# Mutating a helical minibinder against a Bacillaceae hydrolase

The starting design is an 88-residue minibinder whose three helices lie against a hydrolase from Bacillaceae.

Target sequence: MRKLVAIDLDGTFLNQYYTISSLHASTVKKAQQKGAEIVIATGRANFDVQRLFQNEQLSTWVIGANGATTYDPEGNLSVALPMETIYAKEIITWLNEENYYYEIVTDNDIFITNKAKQLLQDEMDIVQNTDRSEMESARERQLGQANIQEIEDYIDVFQSKKEIYKITIVSFDEERRRVAADTLSKKGLNLFSSADFNLEIVDAKASKGNALKKLAKKLDMKQEDIIAIGDSMNDLPMLEIAGTKVAMGNATEEVKQHCDYTTETNEDDGVAHMLEREILQK

Starting binder: MTEEELKELKEEVEKDLIEIVNDVKESSGIKELTEKDFKHIEILLAMKAKKAGEIIAGRPLTSKDQDKVFKIVREVVKDYKEWVEENR

Backbone model:
Amino acid sequence: MRKLVAIDLDGTFLNQYYTISSLHASTVKKAQQKGAEIVIATGRANFDVQRLFQNEQLSTWVIGANGATTYDPEGNLSVALPMETIYAKEIITWLNEENYYYEIVTDNDIFITNKAKQLLQDEMDIVQNTDRSEMESARERQLGQANIQEIEDYIDVFQSKKEIYKITIVSFDEERRRVAADTLSKKGLNLFSSADFNLEIVDAKASKGNALKKLAKKLDMKQEDIIAIGDSMNDLPMLEIAGTKVAMGNATEEVKQHCDYTTETNEDDGVAHMLEREILQK
Amino acid sequence: MTEEELKELKEEVEKDLIEIVNDVKESSGIKELTEKDFKHIEILLAMKAKKAGEIIAGRPLTSKDQDKVFKIVREVVKDYKEWVEENR
């Protein structure tokens, strides 16, 4: 029985420390040996996912950058939905003028300006309404991403003619996040928030749901053969594509209410429990 | 990771915890950390411990290595919380 299993990354496949547990790694491999098609669906860039996979010898489909890219298990780019250059230029120009921390995500690198780290630190030292411990852990996660390259001038990215798949904004200031979301909510773009302090901007056609639908069609999979698992409201469009909808134990009640059942938390290997139930014990 | 490498890691994790705790207290002006604070501190410590473990081992860590690293992190945080309680 062939199934397509779409698995969210942060808060779902990754544990509370943002790593792949040994049980999740081994259980995905067992599910693949039983003929399941596994797809990781994430806001993260593919190369960050591949870094996570490297030491586990994992190989899956990857819907990255909120659906702006899809890579096959061999690491080949299957779908590419880069932002229109004119929109990316307008966004980045505005972000520089307003002194936001932002990231430019391309096929192989994340570009930040040489002032970006200081901007983020300065904001953290000023913001009063967010716990310092929370901001510290978030900053460490953000700056720990794979393939961060500092550049002096964002114009260099446009002159290189690199395709831009996602622009990420991070601000610990709730009002600055709200202003950015309102300003950048334009026709032709999709905005997502995959973490408490970020906004992620991609092409209007890019979403986890759209990418999963396209992959399912490519693999000749019917809705009844699709399983999706996630933890946040951002996963609802992906969950709606599936015939079997699974909420993580750490999901909100609203997410759980949209799903067929709830598995264990990501701390307790909930994805492994779901794969046992749906793939390995059948 | 070898037993010796894990002992070295634990010493680094202990130092990092104290630095993180002091930074959080100083930056926020609080005297007592909440359970929510410890949750975030533990996450931050785990990320730093993983990096330290890679340096100590001279290689990327496997998920089995990471399981051992995170056990050390939880142990160190637990011991610190017990020390705080004993010195109230």

The binder spans two patches. One is a highly charged stretch of the target, mostly helical, running from D131 to R141. It meets binder helix 1 and much of helix 2. The other comprises the target's Y17, Y18, T19 and S22, with N55 and E56 on a neighboring loop. It meets binder helices 2 and 3 and the loop between them.

Each candidate is made from the running best and compared with it. All structures and changes in binding described here come from computation, not experiment.

## D37Y+E42H

Both mutations are in helix 2. Binder D37 hydrogen-bonds to target S133, close to the like charge of D131, while binder E42 rests against target Y17 and hydrogen-bonds to it. The predicted effect is strongly negative. The calculation finds no reliable placement for the binder. Losing these hydrogen bonds is a plausible cause, but neither mutation can be singled out.

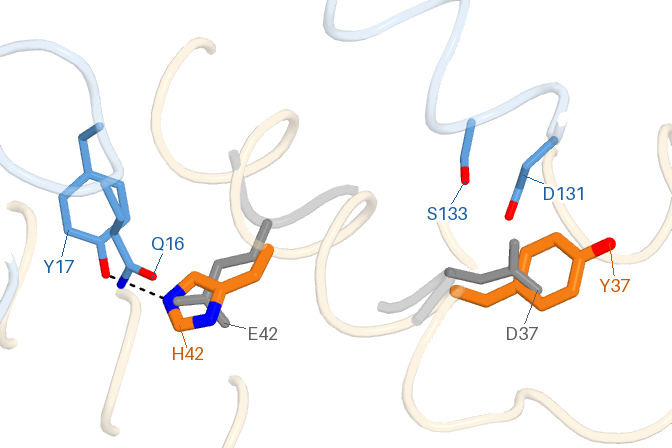
D37Y+E42H is shown with target Q16, Y17, D131 and S133, with old side chains in gray, new ones in orange and target residues in blue. Throughout, dashed lines are the polar contacts of just the one model drawn; a bond that most other predictions lack is treated as absent in the text.

## A46L+S63K

A46, in binder helix 2, sits against target Y17. S63, in helix 3, touches target S22 and hydrogen-bonds to E56. This pair is heavily disfavored by the calculation, which leaves the binding geometry uncertain. Both replacements are larger, so crowding at either site could be responsible.

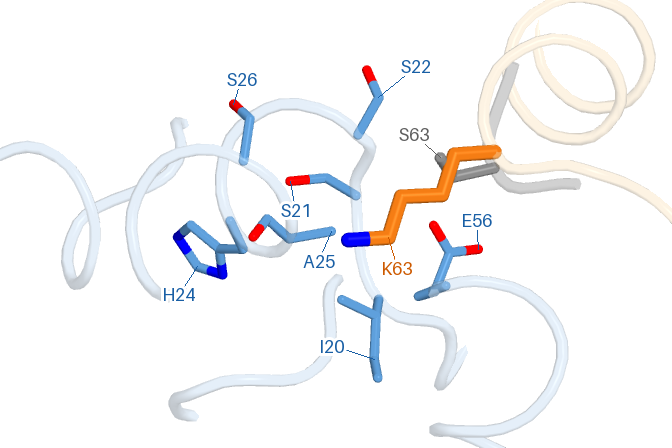
S63K is overlaid on the earlier design's pose, near target S22, A25 and E56.

## E42F+T62R

Phenylalanine replaces the binder glutamate that hydrogen-bonds to target Y17, and arginine replaces a loop threonine that only grazes target N55 and E56. The combination is expected to hurt badly. No dependable model of the complex emerges. A phenyl ring cannot reproduce glutamate's hydrogen bond, although the arginine may also contribute.

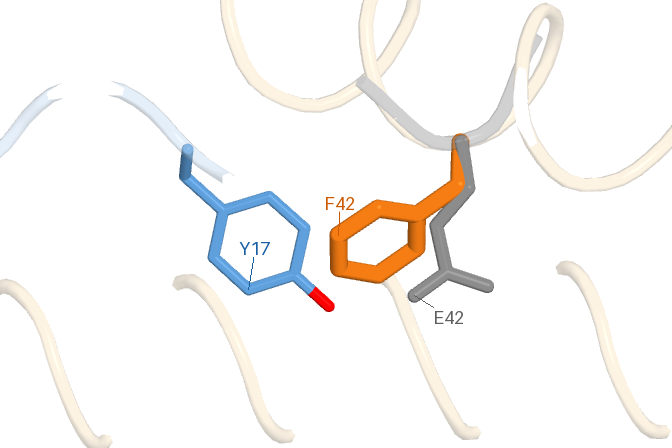
E42F is overlaid on the earlier design's pose beside target Y17.

## S28D+K50Y

S28, in binder helix 1, makes marginal contact with target R132, and K50, in helix 2, leans on target T19. Mutating both has a negative predicted effect. D28 hydrogen-bonds to the backbone of target R132 but approaches the acidic D131. Y50 trades T19 for a hydrogen bond to target N55. Charge repulsion or the lost packing may outweigh the new bonds.

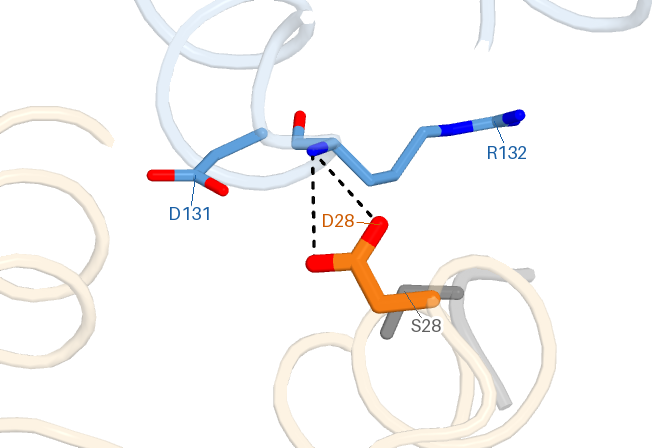
S28D appears with target D131 and R132.

## V24R

Binder V24 presses against target S133 from helix 1. Arginine here is predicted to be severely damaging. It merely brushes target D131, R132 and S133, and other contacts disappear: binder S27 against R132, the hydrogen bond from binder D37 to S133, and binder I43 against target Y18. Such scattered losses suggest that the long side chain unseats the binder. A positive charge near an acidic surface still has to fit.

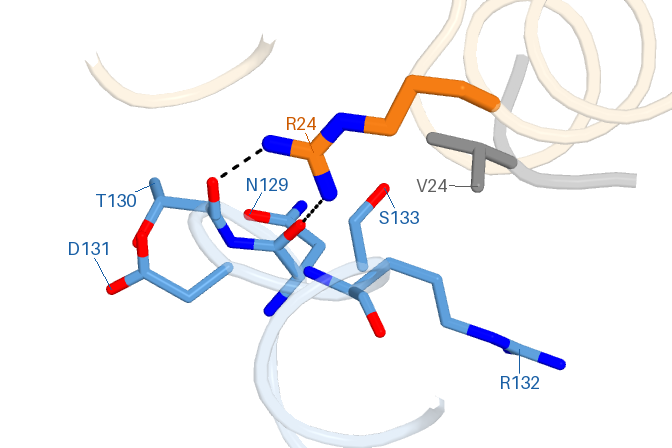
V24R is shown alongside target residues N129 through S133.

## L44N

From the middle of helix 2, binder L44 nestles against target E136, S137 and E140. The calculation disfavors asparagine in its place. N44 retains only faint contact with S137 and E140. Even charged residues offer aliphatic carbon to pack against, and leucine probably covers that surface better than a smaller, polar amide.

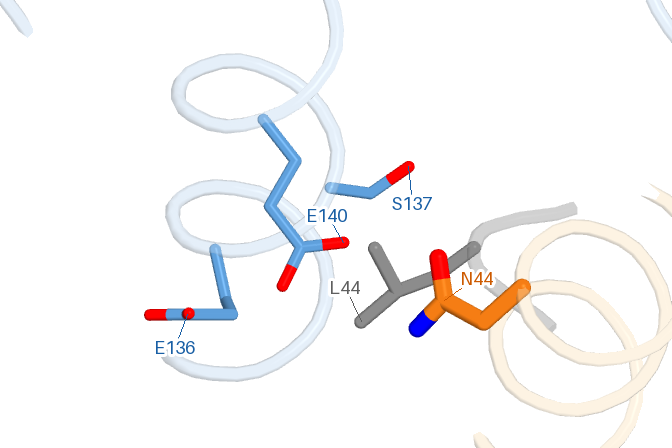
L44N faces target E136, S137 and E140.

## P60A+F70W

The binder's loop residue P60 scarcely reaches target N55, whereas F70, in helix 3, lies against target Y17 and T19. The predicted effect is large and negative. A60 remains peripheral, and W70 keeps both neighbors while adding a hydrogen bond to T19. Elsewhere, binder K51 loses its salt bridge to target E140. The bulkier ring or a more flexible loop might shift the binder, but the local contacts do not explain the drop.

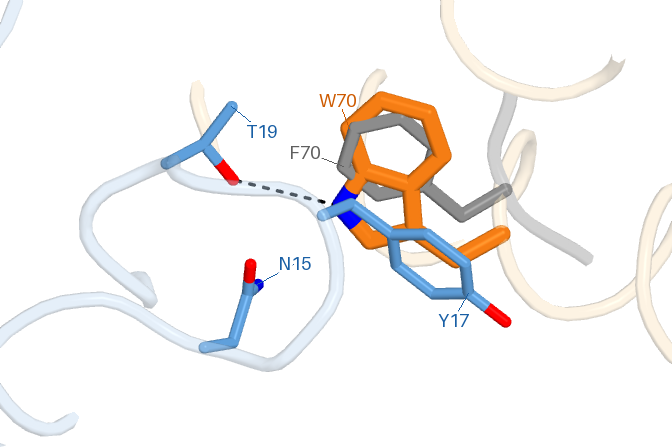
F70W is drawn with target N15, Y17 and T19.

## E42I

Here binder E42, the hydrogen-bond partner of target Y17, is mutated alone. Isoleucine is strongly disfavored by the calculation. It hardly meets Y17, and the salt bridge from binder K51 to target E140 is lost too. This isolates position 42 as sensitive. A carboxylate accepting a hydrogen bond from the tyrosine seems valuable, a reading consistent with the earlier histidine and phenylalanine candidates.

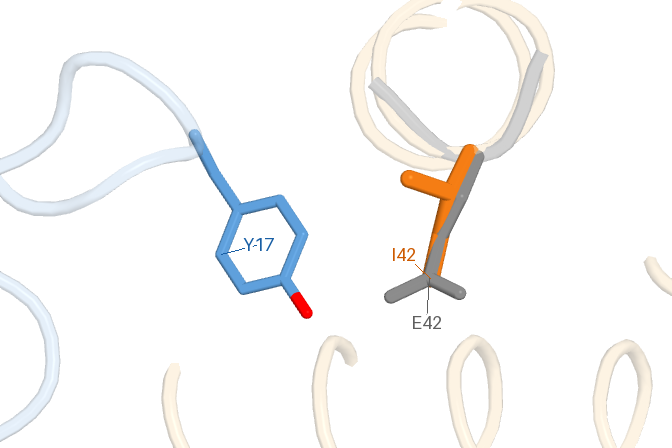
E42I is shown next to target Y17.

## P60L+E82K

Binder P60 lies at the fringe of target N55, and E82, in helix 3, has no lasting contact with the target. These mutations are predicted to be tolerated, with no clear change, and are not carried forward. L60 now rests against N55, while K82 stays out of contact. Extra packing at the rim apparently adds little.

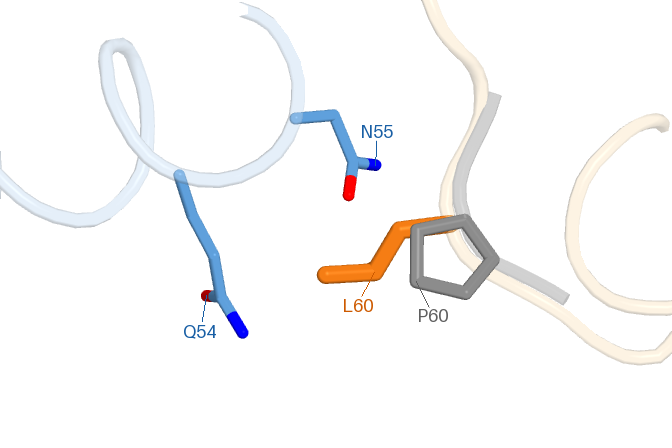
P60L appears beside target Q54 and N55.

## S63L

Binder S63 contacts target S22 and hydrogen-bonds to E56 through both backbone and side chain. Leucine is expected neither to help nor to hurt, so the starting design remains the running best. L63 fits against target I20, S22 and E56 and keeps the backbone bond. The side-chain bond goes, as do the links from binder K51 to target E140 and binder L61 to target N55. Added packing may roughly offset these polar losses.

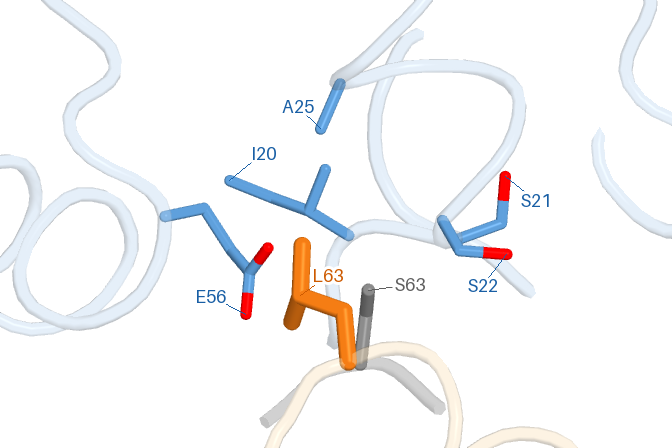
S63L is shown among target I20, S21, S22, A25 and E56.

## D37L+P60Y

This candidate replaces binder D37, which bonds to target S133 near D131, together with P60, which skims target N55. The pair is predicted to be damaging. L37 settles against D131 and gives up S133, while Y60 makes no firmer contact than proline. The S133 hydrogen bond may be worth more than relief from charge repulsion, though the loop mutation could share the cost.

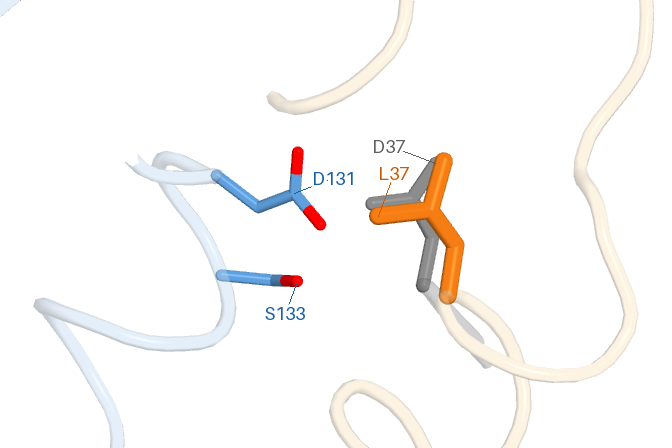
D37L is drawn with target D131 and S133.

## A46K

The methyl group of binder A46 abuts target Y17. Substituting lysine is expected to hurt greatly, and the binder can no longer be placed with confidence. Taken with the earlier candidate containing A46L, this suggests that there is little room beside the tyrosine for a larger side chain, charged or nonpolar.

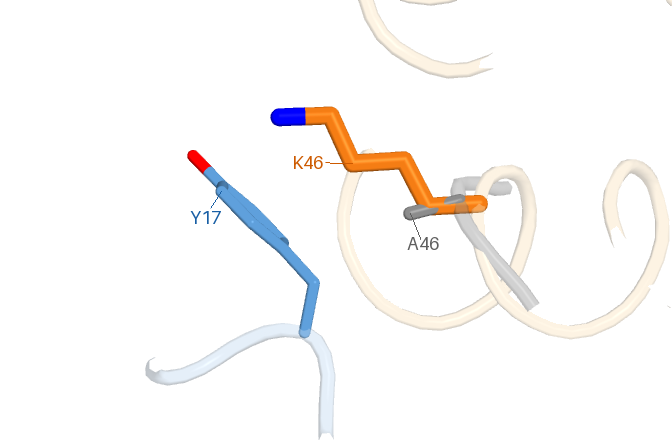
A46K is shown with target Y17.

## H40N

In helix 2, binder H40 lies against target S133 and E134 without a hydrogen bond. Asparagine is favored by the calculation, and H40N is carried forward in the new running best. N40 keeps both contacts and hydrogen-bonds to S133. Binder V24, M47 and K48 gain packing against target R132, S137 and E140, respectively. On the other patch, binder S63 loses its backbone bond to E56 and binder D67 its bond to S22. The compact amide probably lets the binder sit more snugly along the target helix.

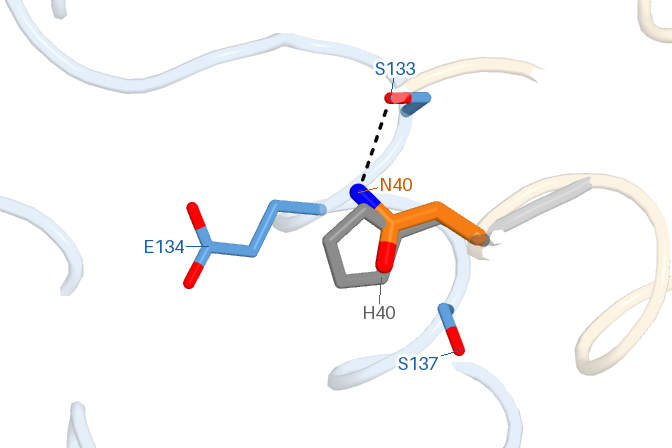
H40N appears with target S133, E134 and S137.

## L44H

With N40 in place, histidine replaces binder L44, which covers target E136, S137 and E140. The predicted effect is negative, so leucine stays. H44 reaches the same residues, but a salt bridge from binder K48 to target E140 is lost. Since asparagine is also disfavored here, the position seems to need nonpolar character as well as reach.

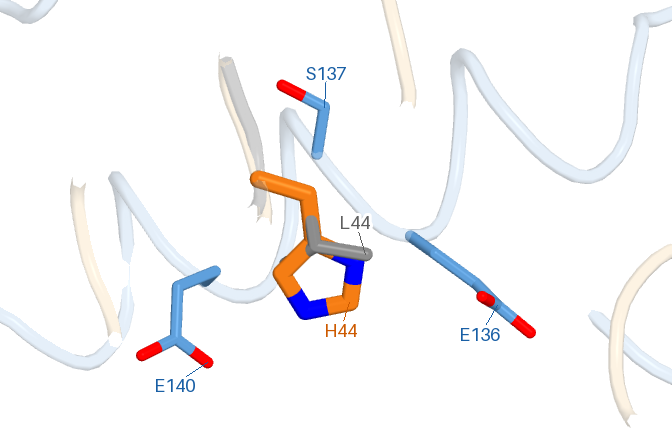
L44H is shown opposite target E136, S137 and E140.

## E12Q+F70N

E12, in binder helix 1, has no persistent target contact, while binder F70 touches target Y17 and T19. Together the mutations are predicted to be advantageous, and both join H40N in the running best. Q12 remains off the interface. N70 stays against Y17 and hydrogen-bonds to T19. Backbone hydrogen bonds form from binder P60 to target N55 and from binder S63 to target E56, although binder V24 and K50 lose their packing on R132 and T19. A small polar group may suit this target loop, since tryptophan also bonds to T19 yet belongs to a disfavored candidate. Neither mutation is tested alone, so the credit belongs to the pair.

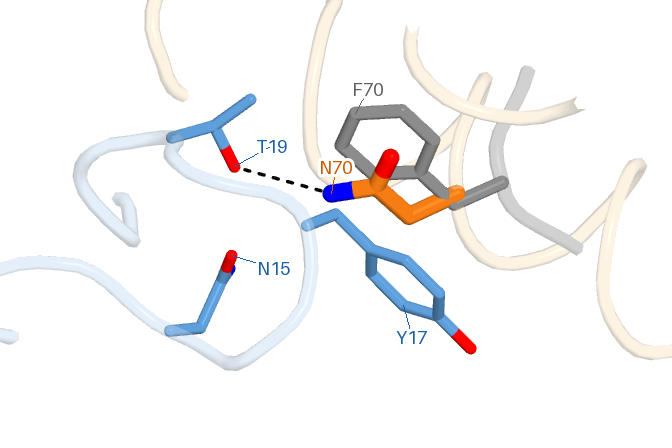
F70N is shown near target N15, Y17 and T19.

## V21A+S28G

Both mutations trim binder helix 1, where V21 makes no regular target contact and S28 only glances off target R132. The predicted effect is about neutral, and the running best is unchanged. A21 and G28 are as uninvolved as their predecessors, which probably explains the outcome, although binder L61 regains its backbone hydrogen bond to target N55.

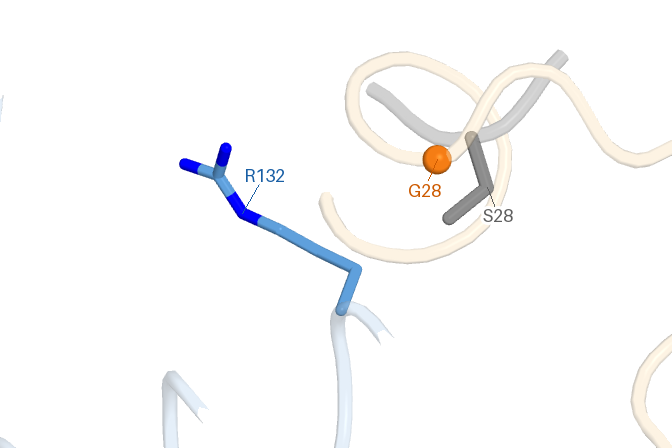
S28G is drawn beside target R132.

## The overall best: E12Q+H40N+F70N

Final binder: MTEEELKELKEQVEKDLIEIVNDVKESSGIKELTEKDFKNIEILLAMKAKKAGEIIAGRPLTSKDQDKVNKIVREVVKDYKEWVEENR

The calculation strongly favors this design over the start, and its interface is predicted with confidence.

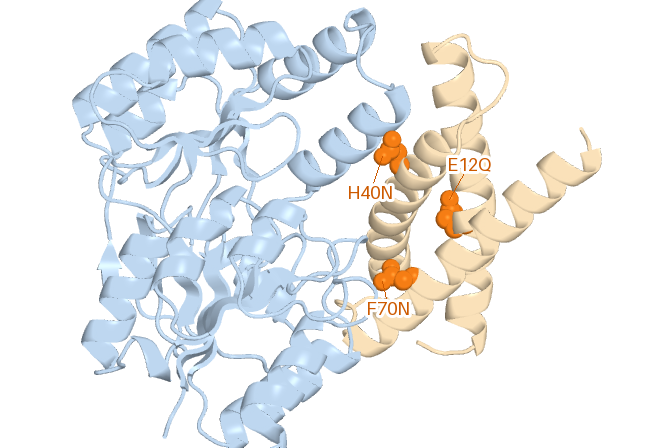
The whole final complex shows the target in pale blue and the binder in pale orange, with the side chains of E12Q+H40N+F70N as orange spheres.

## What this target wants from a binder

Along the target's charged helix, the predictions favor compact hydrogen-bonding side chains at binder positions 37 and 40, both directed at target S133. They also favor nonpolar packing, with valine at 24 and leucine at 44. In the final model, binder M47 extends that packing, while binder K36 pairs with target D131 and E134, and binder K48 and K51 pair with target E140. Those methionine and lysine positions are untested by mutation.

Around target Y17 and T19, the predictions favor glutamate at binder position 42, a small residue such as alanine at 46 and, in combination with E12Q, asparagine at 70. The rim looks more permissive, accepting leucine at 60 or 63 without a predicted gain.

The calculations argue against long basic side chains at 24 and 46, polar replacements at 44, and giving up the hydrogen bond at 42 or, less certainly, at 37. Overall, they favor modestly sized side chains that supply a hydrogen bond while leaving the binder's helices room to lie close to the target.